# Tuning a minibinder against a Shewanella algae lipoprotein

The target is a J517_1871 family lipoprotein from Shewanella algae.

Target sequence: MMKKVLLLLLVVFSYGCKSPLDDILDNKFSLIKPTTPEREYVGVWTGSSGPYLLTINVNSNGYGYYCSSWNERNYLGKIKYYNKSIFFQDGTSIKLSINNNSVIGTDNYSKKDIYFVHDNELIEASPYCSKHIK

Starting binder: QLRRADDGYSDEDYERMYEIGKRVLREYFGYDDPTSEENIRRIFQIVRAFALNPALYALALAQ

Here is the predicted structure of the unmutated complex.
Amino acid sequence: MMKKVLLLLLVVFSYGCKSPLDDILDNKFSLIKPTTPEREYVGVWTGSSGPYLLTINVNSNGYGYYCSSWNERNYLGKIKYYNKSIFFQDGTSIKLSINNNSVIGTDNYSKKDIYFVHDNELIEASPYCSKHIK
Amino acid sequence: QLRRADDGYSDEDYERMYEIGKRVLREYFGYDDPTSEENIRRIFQIVRAFALNPALYALALAQ
């Protein structure tokens, strides 16, 4: 009973509003046709999002990869650039903007900012992500 | 240097959210291996739901 109440509340809380669980369950990543990003967004960027260290590699053709780390928990995936947003393979997304030669990602769900640093040399990326991100 | 936005949760809060997220993964979704890459991704998203919804996190703590 209590286990099902928690699960039901997760569904109810996400049902009437945009949530990451909605986008994970109805993942439209394969449908995104990437566009050419503005030059300022191309490259490797690393930023902190809550407890996560996130590295993205944005290619000039709008395709790319990401790697997310939290302690010894890591995952890799693909990204697509479209309409000033990064869409992640898990179905979630962030909106990009420029701040004085740096990239800011705005989390579409919490509305909090991720302050990316340019990280082409993978110095700020986690050890796992520096080794495995493409 | 990297800048982390302050959302009012400590590292200990996030670790607790992660442990609860593993329980949700197993009990609701039926996935027993929390170390696979796909399941880590799922748990990360459950943790984000808790961080976004303080009432949901509070209810989860009471379980």
């Amino acid at each position: 009973m209590m286990k099902k109440v928690l699960l039901l509340l997760l569904v109810v809380f996400s049902y009437g509003c945009k949530s990451p669980l909605d986008d994970i369950l109805d993942n439209k990543f394969s449908l995104i046709k990437p566009t050419t990003p503005e030059r300022e967004y191309v490259g490797v960027w690393t930023g902190s999002s809550g407890p996560y260290l996130l590295t993205i590699n944005v290619n000039s053709n709008g395709y790319g990869y990401y790697c997310s780390s939290w302690n010894e928990r890591n995952y890799l995936g693909k990204i697509k650039y479209y309409n000033k947003s990064i869409f992640f393979q898990d179905g979630t997304s962030i909106k990009l903007s420029i701040n004085n030669n740096s990239v800011i990602g705005t989390d579409n769900y919490s509305k909090k900012d991720i302050y990316f640093v340019h990280d082409n040399e993978l110095i700020e990326a986690s050890p796992y992500c520096s080794k495995h991100i493409k | 240097q990297l800048r982390r936005a302050d959302d009012g949760y400590s590292d200990e809060d996030y670790e607790r959210m992660y442990e609860i997220g593993k329980r949700v993964l197993r009990e609701y979704f039926g996935y027993d291996d929390p170390t696979s890459e796909e399941n880590i991704r799922r748990i990360f998203q459950i943790v984000r739901a808790f961080a976004l919804n303080p009432a949901l996190y509070a209810l989860a703590l009471a379980q």

All structures and binding effects here are computed predictions, not experimental observations.

## Tyr18 to Lys

Predicted binding drops sharply with Tyr18 to Lys. In the baseline, the best design so far, this first-helix tyrosine rests against the target's Trp70 and Arg73. The variant cannot be placed reliably on the target, perhaps because lysine replaces a broad ring with a positive charge beside an arginine.

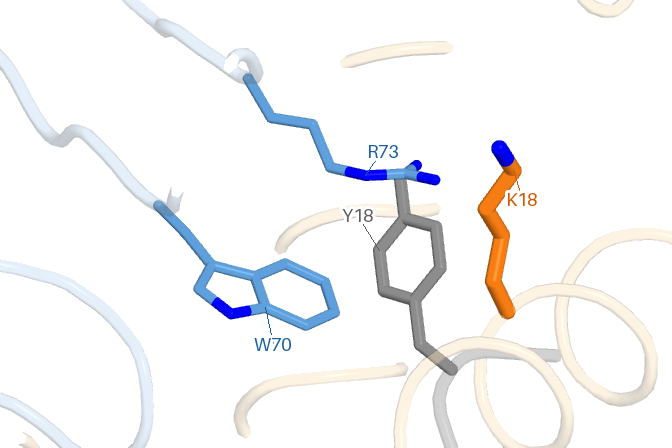
Tyr18 to Lys near target Trp70 and Arg73, with the old side chain gray, the new one orange and target residues blue. Dashes in these pictures mark polar contacts in a single prediction; the discussion ignores those that don't recur across predictions.

## Arg4 to His

With Arg4 to His, computed affinity falls. Arg4, in the binder's N-terminal loop, hydrogen bonds to the backbone of target Gly50, whereas the shorter histidine only leans on Pro51. Binder Leu2 and Arg3 also lose contacts, suggesting that the arginine steadies the loop.

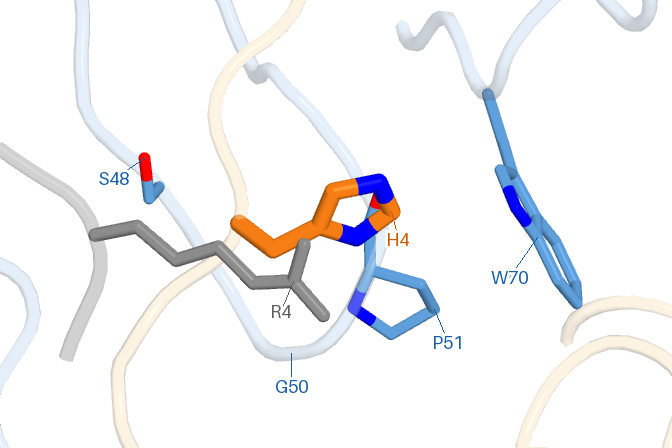
Arg4 to His near target Gly50 and Pro51, with the old binder overlaid on the new pose.

## Val24 to Pro, Leu52 to Pro and Ala60 to Gln

Carrying Val24 to Pro, Leu52 to Pro and Ala60 to Gln, the binder is predicted to underperform the baseline. Pro24 meets target Leu21, Pro52 trades Tyr109 for Lys112, and Gln60 hydrogen bonds to Ser19. However, the binder shifts and its Arg4 loses the bond to Gly50. Both prolines fall in helices and may distort them, though neither is tested alone.

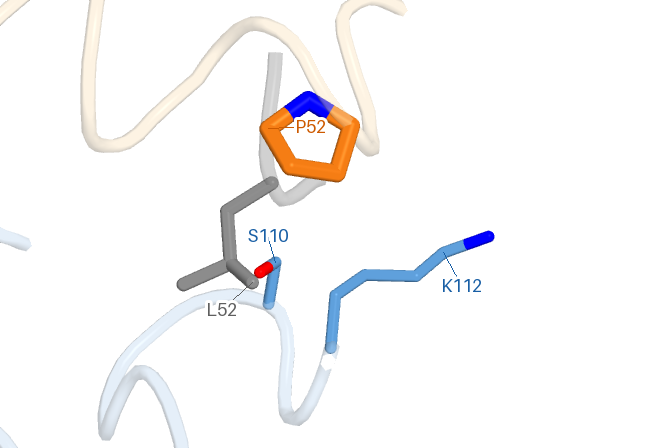
Leu52 to Pro near target Ser110 and Lys112, with the old binder overlaid on the new pose.

## Arg48 to Ile

In silico, Arg48 to Ile takes affinity far below the baseline. Arg48, on the second helix, forms a salt bridge with target Asp107. Isoleucine has neither the charge nor the reach to do so, which may be why no dependable complex emerges.

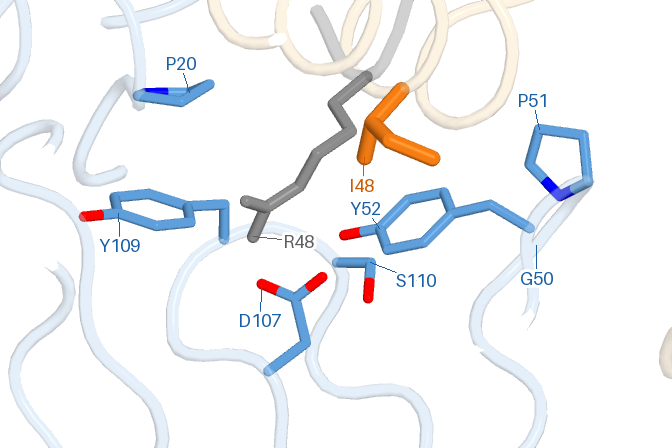
Arg48 to Ile near target Asp107 and Tyr109.

## Asp6 to Asn, Tyr18 to Phe and Arg48 to Glu

Put simply, combining Asp6 to Asn, Tyr18 to Phe and Arg48 to Glu is expected to make the binder stick much less tightly. Its placement becomes uncertain. Asp6 only grazed target Lys112, and Phe18 keeps a ring, so the likeliest suspect is Glu48, an acid replacing the partner of target Asp107. This variant cannot separate the effects.

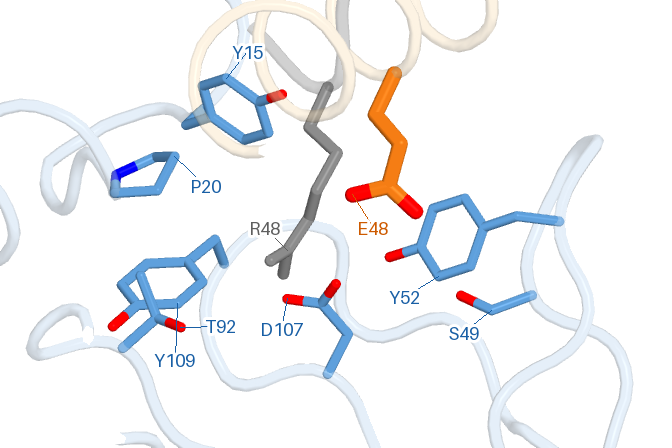
Arg48 to Glu near target Tyr52 and Asp107.

## Leu2 to Tyr, Tyr18 to Met and Leu59 to Ile

Modelled binding goes down with Leu2 to Tyr, Tyr18 to Met and Leu59 to Ile. Position 2 leaves target Thr46, Gly47, Val117 and Glu124 for Leu53 and a backbone hydrogen bond to Pro51. The binder shifts, again breaking its Arg4 bond to Gly50. Met18 still contacts target Trp70 and Arg73, and Ile59 reaches Leu9, so the rearranged loop is a plausible but unproven cause.

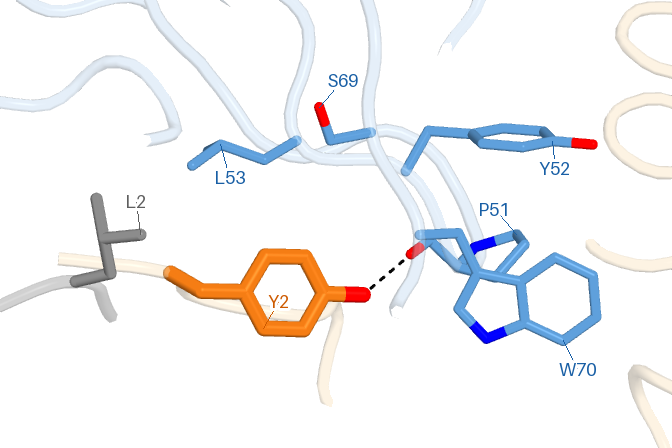
Leu2 to Tyr near target Pro51 and Leu53, with the old binder overlaid on the new pose.

## Arg3 to Met, Glu15 to Tyr and Glu37 to Met

With Arg3 to Met, Glu15 to Tyr and Glu37 to Met, predicted affinity falls steeply and the binder finds no convincing position. Arg3 lay against target Tyr115. Glu15 hydrogen bonded to Trp70 and Asn71 and paired with Arg73, while Glu37 touched Tyr75 and bonded to the Leu76 backbone. Losing these polar links probably hurts, though the blame cannot be divided.

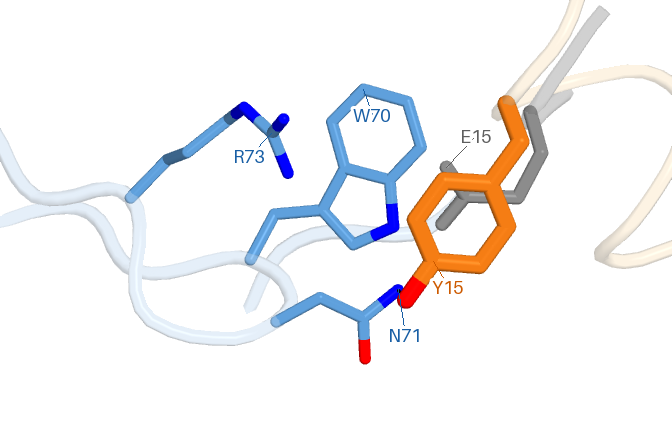
Glu15 to Tyr near target Trp70, Asn71 and Arg73.

## Leu2 to Ile, Tyr28 to Asn and Phe50 to Arg

The variant with Leu2 to Ile, Tyr28 to Asn and Phe50 to Arg is predicted to trail the baseline badly, with no trustworthy binding arrangement. Leu2 sat near target Val117, Tyr28 covered target Leu7, and Phe50 had no lasting target contact. Swapping both rings for polar groups might disturb the interface or the binder's own fold.

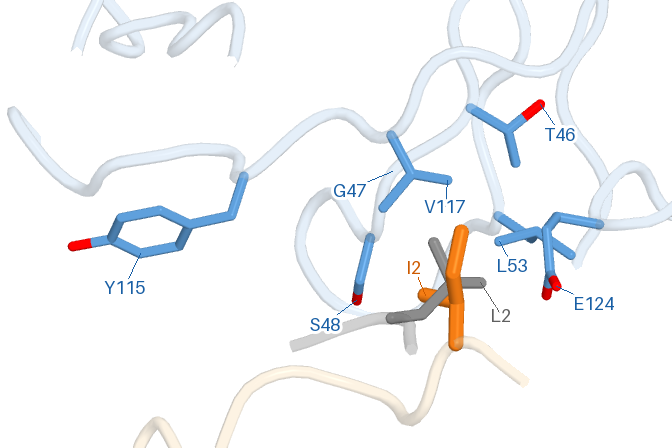
Leu2 to Ile near target Thr46, Gly47, Val117 and Glu124.

## Gln45 to Leu

In silico, Gln45 to Leu improves affinity over the baseline. This second-helix position gives up a hydrogen bond to target Asp90 but stays against Ile24. Leucine may suit that nonpolar neighbor well enough to offset the lost bond. The variant becomes the baseline.

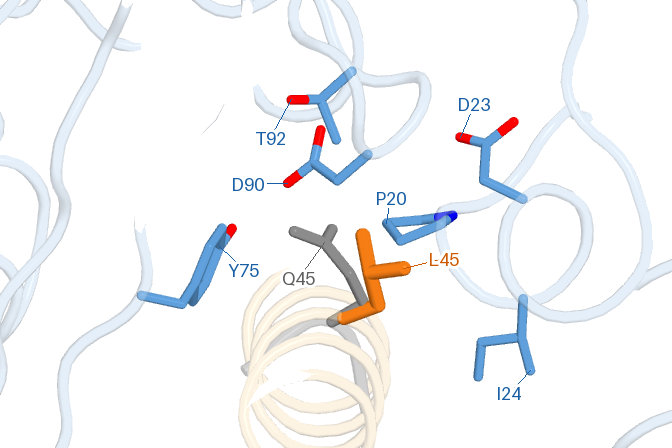
Gln45 to Leu near target Ile24 and Asp90.

## Val47 to Trp

Val47 to Trp is expected to loosen the binder's grip greatly. The small second-helix valine fits against target Trp70, while tryptophan contacts Pro51 and Tyr52 instead. Binder Glu15 loses its hydrogen bonds to Trp70 and Asn71, suggesting that the added bulk disturbs the neighboring fit. The baseline keeps valine.

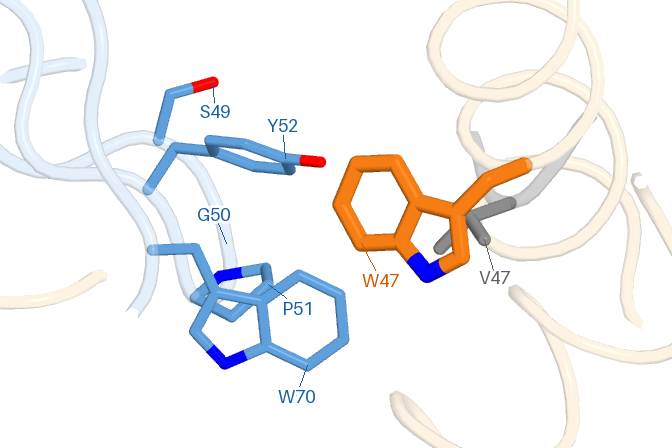
Val47 to Trp near target Pro51, Tyr52 and Trp70.

## Asp6 to Glu, Leu45 to Gln and Leu52 to Ala

Predicted binding goes up with Asp6 to Glu, Leu45 to Gln and Leu52 to Ala. Glu6 brushes target Lys112, the restored Gln45 bonds to Asp90 again, and Ala52 keeps the contacts with Tyr109 and Ser110. Binder Arg48 also reaches Tyr109, and Ala49 meets Pro20.

A smaller residue 52 may let the helix settle closer, but no substitution can be credited alone. Since leucine previously beat glutamine at 45, the gain need not come from that reversal. All three carry forward.

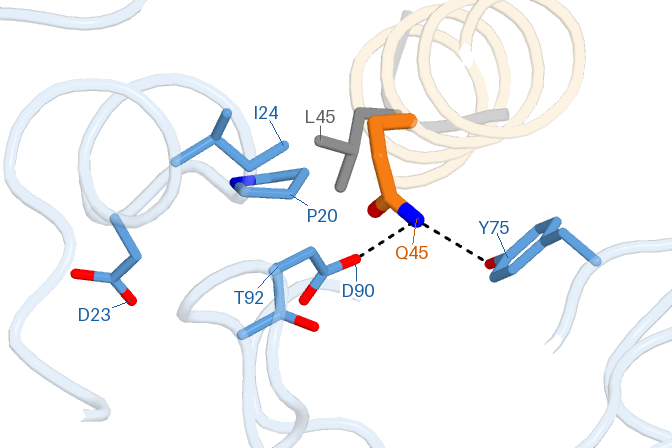
Leu45 to Gln near target Ile24 and Asp90.

## Phe44 to Tyr

With Phe44 to Tyr, modelled affinity plunges. Phe44 nestles among target Tyr52, Ser68, Trp70, Arg73 and Tyr75, and its backbone hydrogen bonds to Tyr52. Tyrosine gains a bond to Ser68 and contact with Tyr66, but loses Trp70, Arg73 and the backbone bond as the binder shifts. The site apparently cannot take a hydroxyl without rearranging.

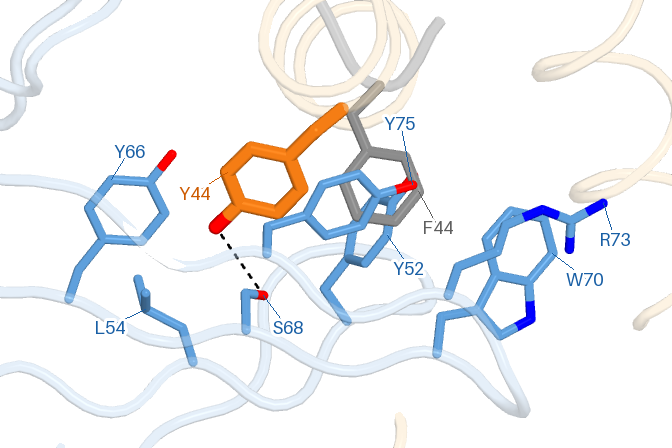
Phe44 to Tyr near target Tyr52, Tyr66, Ser68, Trp70 and Arg73.

## Phe50 to Trp

With Phe50 to Trp, the binder is predicted to perform far below the baseline. Neither ring touches the target consistently, and the small changes elsewhere do not explain the drop. The larger ring may strain the binder's own packing.

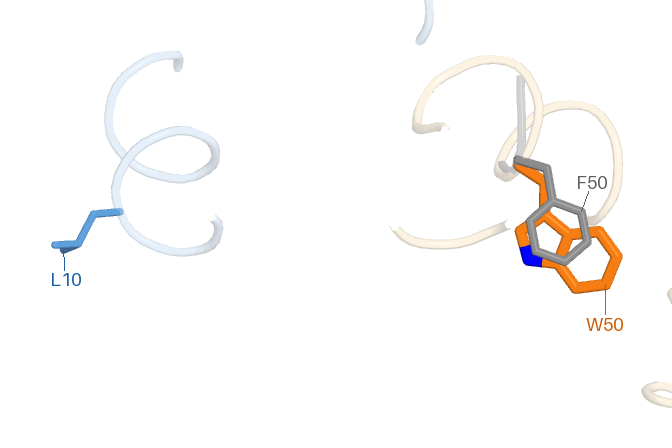
Phe50 to Trp near target Leu10.

## Asp11 to Glu

In silico, Asp11 to Glu lifts affinity above the baseline. This first-helix aspartate had no regular target partner, and the longer glutamate just reaches Pro51 and Trp70. Binder Arg4 gains contact with Ser48 and Arg48 bonds to the Ser93 backbone, although Glu15 loses its bond to Trp70. The benefit may therefore be indirect. This is the new baseline.

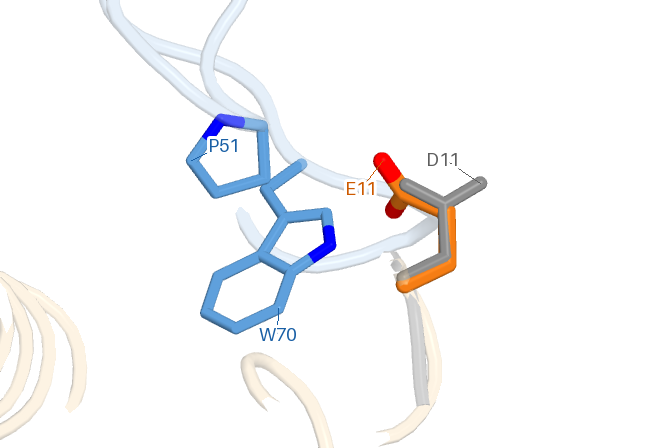
Asp11 to Glu near target Pro51 and Trp70.

## Glu6 to Arg

Put simply, Glu6 to Arg is expected to make the binder hold much less tightly. The light contact with target Lys112 disappears, and binder Arg3 and Arg4 slip from Tyr115 and Gly50. Another positive charge may be unwelcome near that lysine, in a loop already rich in arginine.

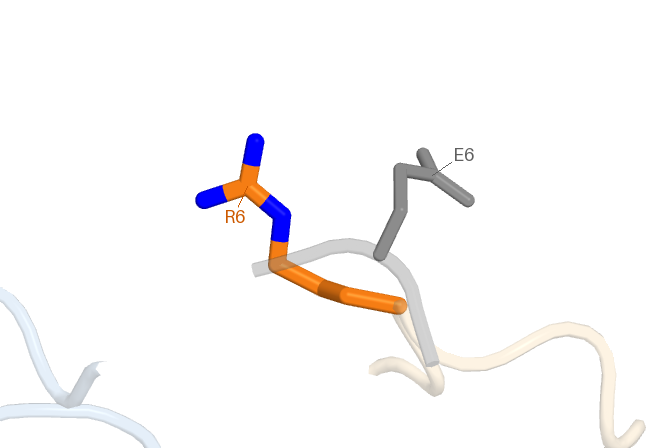
Glu6 to Arg, with no target residue close enough to draw.

## Gln45 to Glu

Computed binding goes down sharply with Gln45 to Glu. The side chain still touches target Ile24 but now puts a negative charge beside Asp90. Binder Arg41 loses contact with Asp90, and Arg48 loses its bond to Ser93. Repulsion is the likely cause, since uncharged glutamine and leucine are both accommodated.

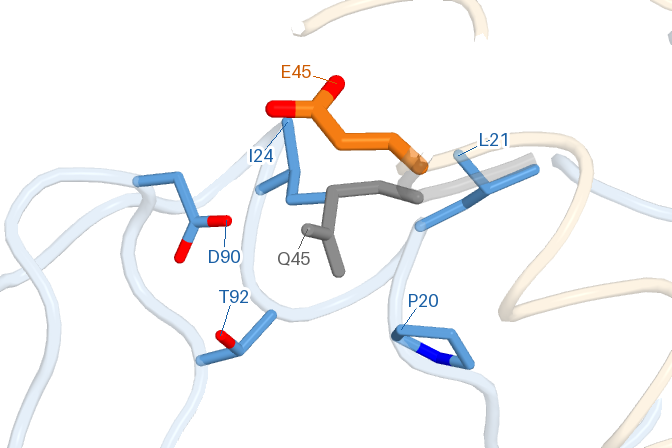
Gln45 to Glu near target Ile24 and Asp90.

## What this target wants from a binder

The best design carries Asp6 to Glu, Asp11 to Glu and Leu52 to Ala. It is predicted to bind far better than the starting binder, with a confidently modelled interface.

Final binder: QLRRAEDGYSEEDYERMYEIGKRVLREYFGYDDPTSEENIRRIFQIVRAFAANPALYALALAQ

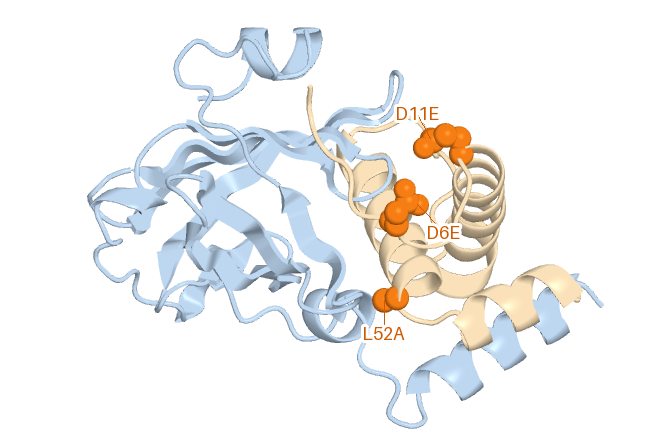
The final complex, with the target pale blue, the binder pale orange and side chains that differ from the start as orange spheres.

The predictions favor an interface centered on the binder's second helix: an unmodified phenylalanine at 44 among the target's aromatic residues, a compact valine at 47 against Trp70, and arginine at 48 paired with Asp107. Position 45 suits an uncharged side chain between target Ile24 and Asp90.

On the first helix, they favor Tyr18 against target Trp70 and Arg73, and the added reach of Glu11. In the N-terminal loop, they favor Arg4 bonded to the Gly50 backbone. Binder Leu2, Glu6, Glu15, Glu37 and Ala52 also belong to the best design, though their support comes mainly from contacts and combined substitutions.

The predictions argue against an acid at 45, losing the positive charge at 48, lysine at 18, arginine at 6, larger side chains at 44, 47 or 50 and, less certainly, prolines in the helices. New contacts appear to help little when they displace established ones.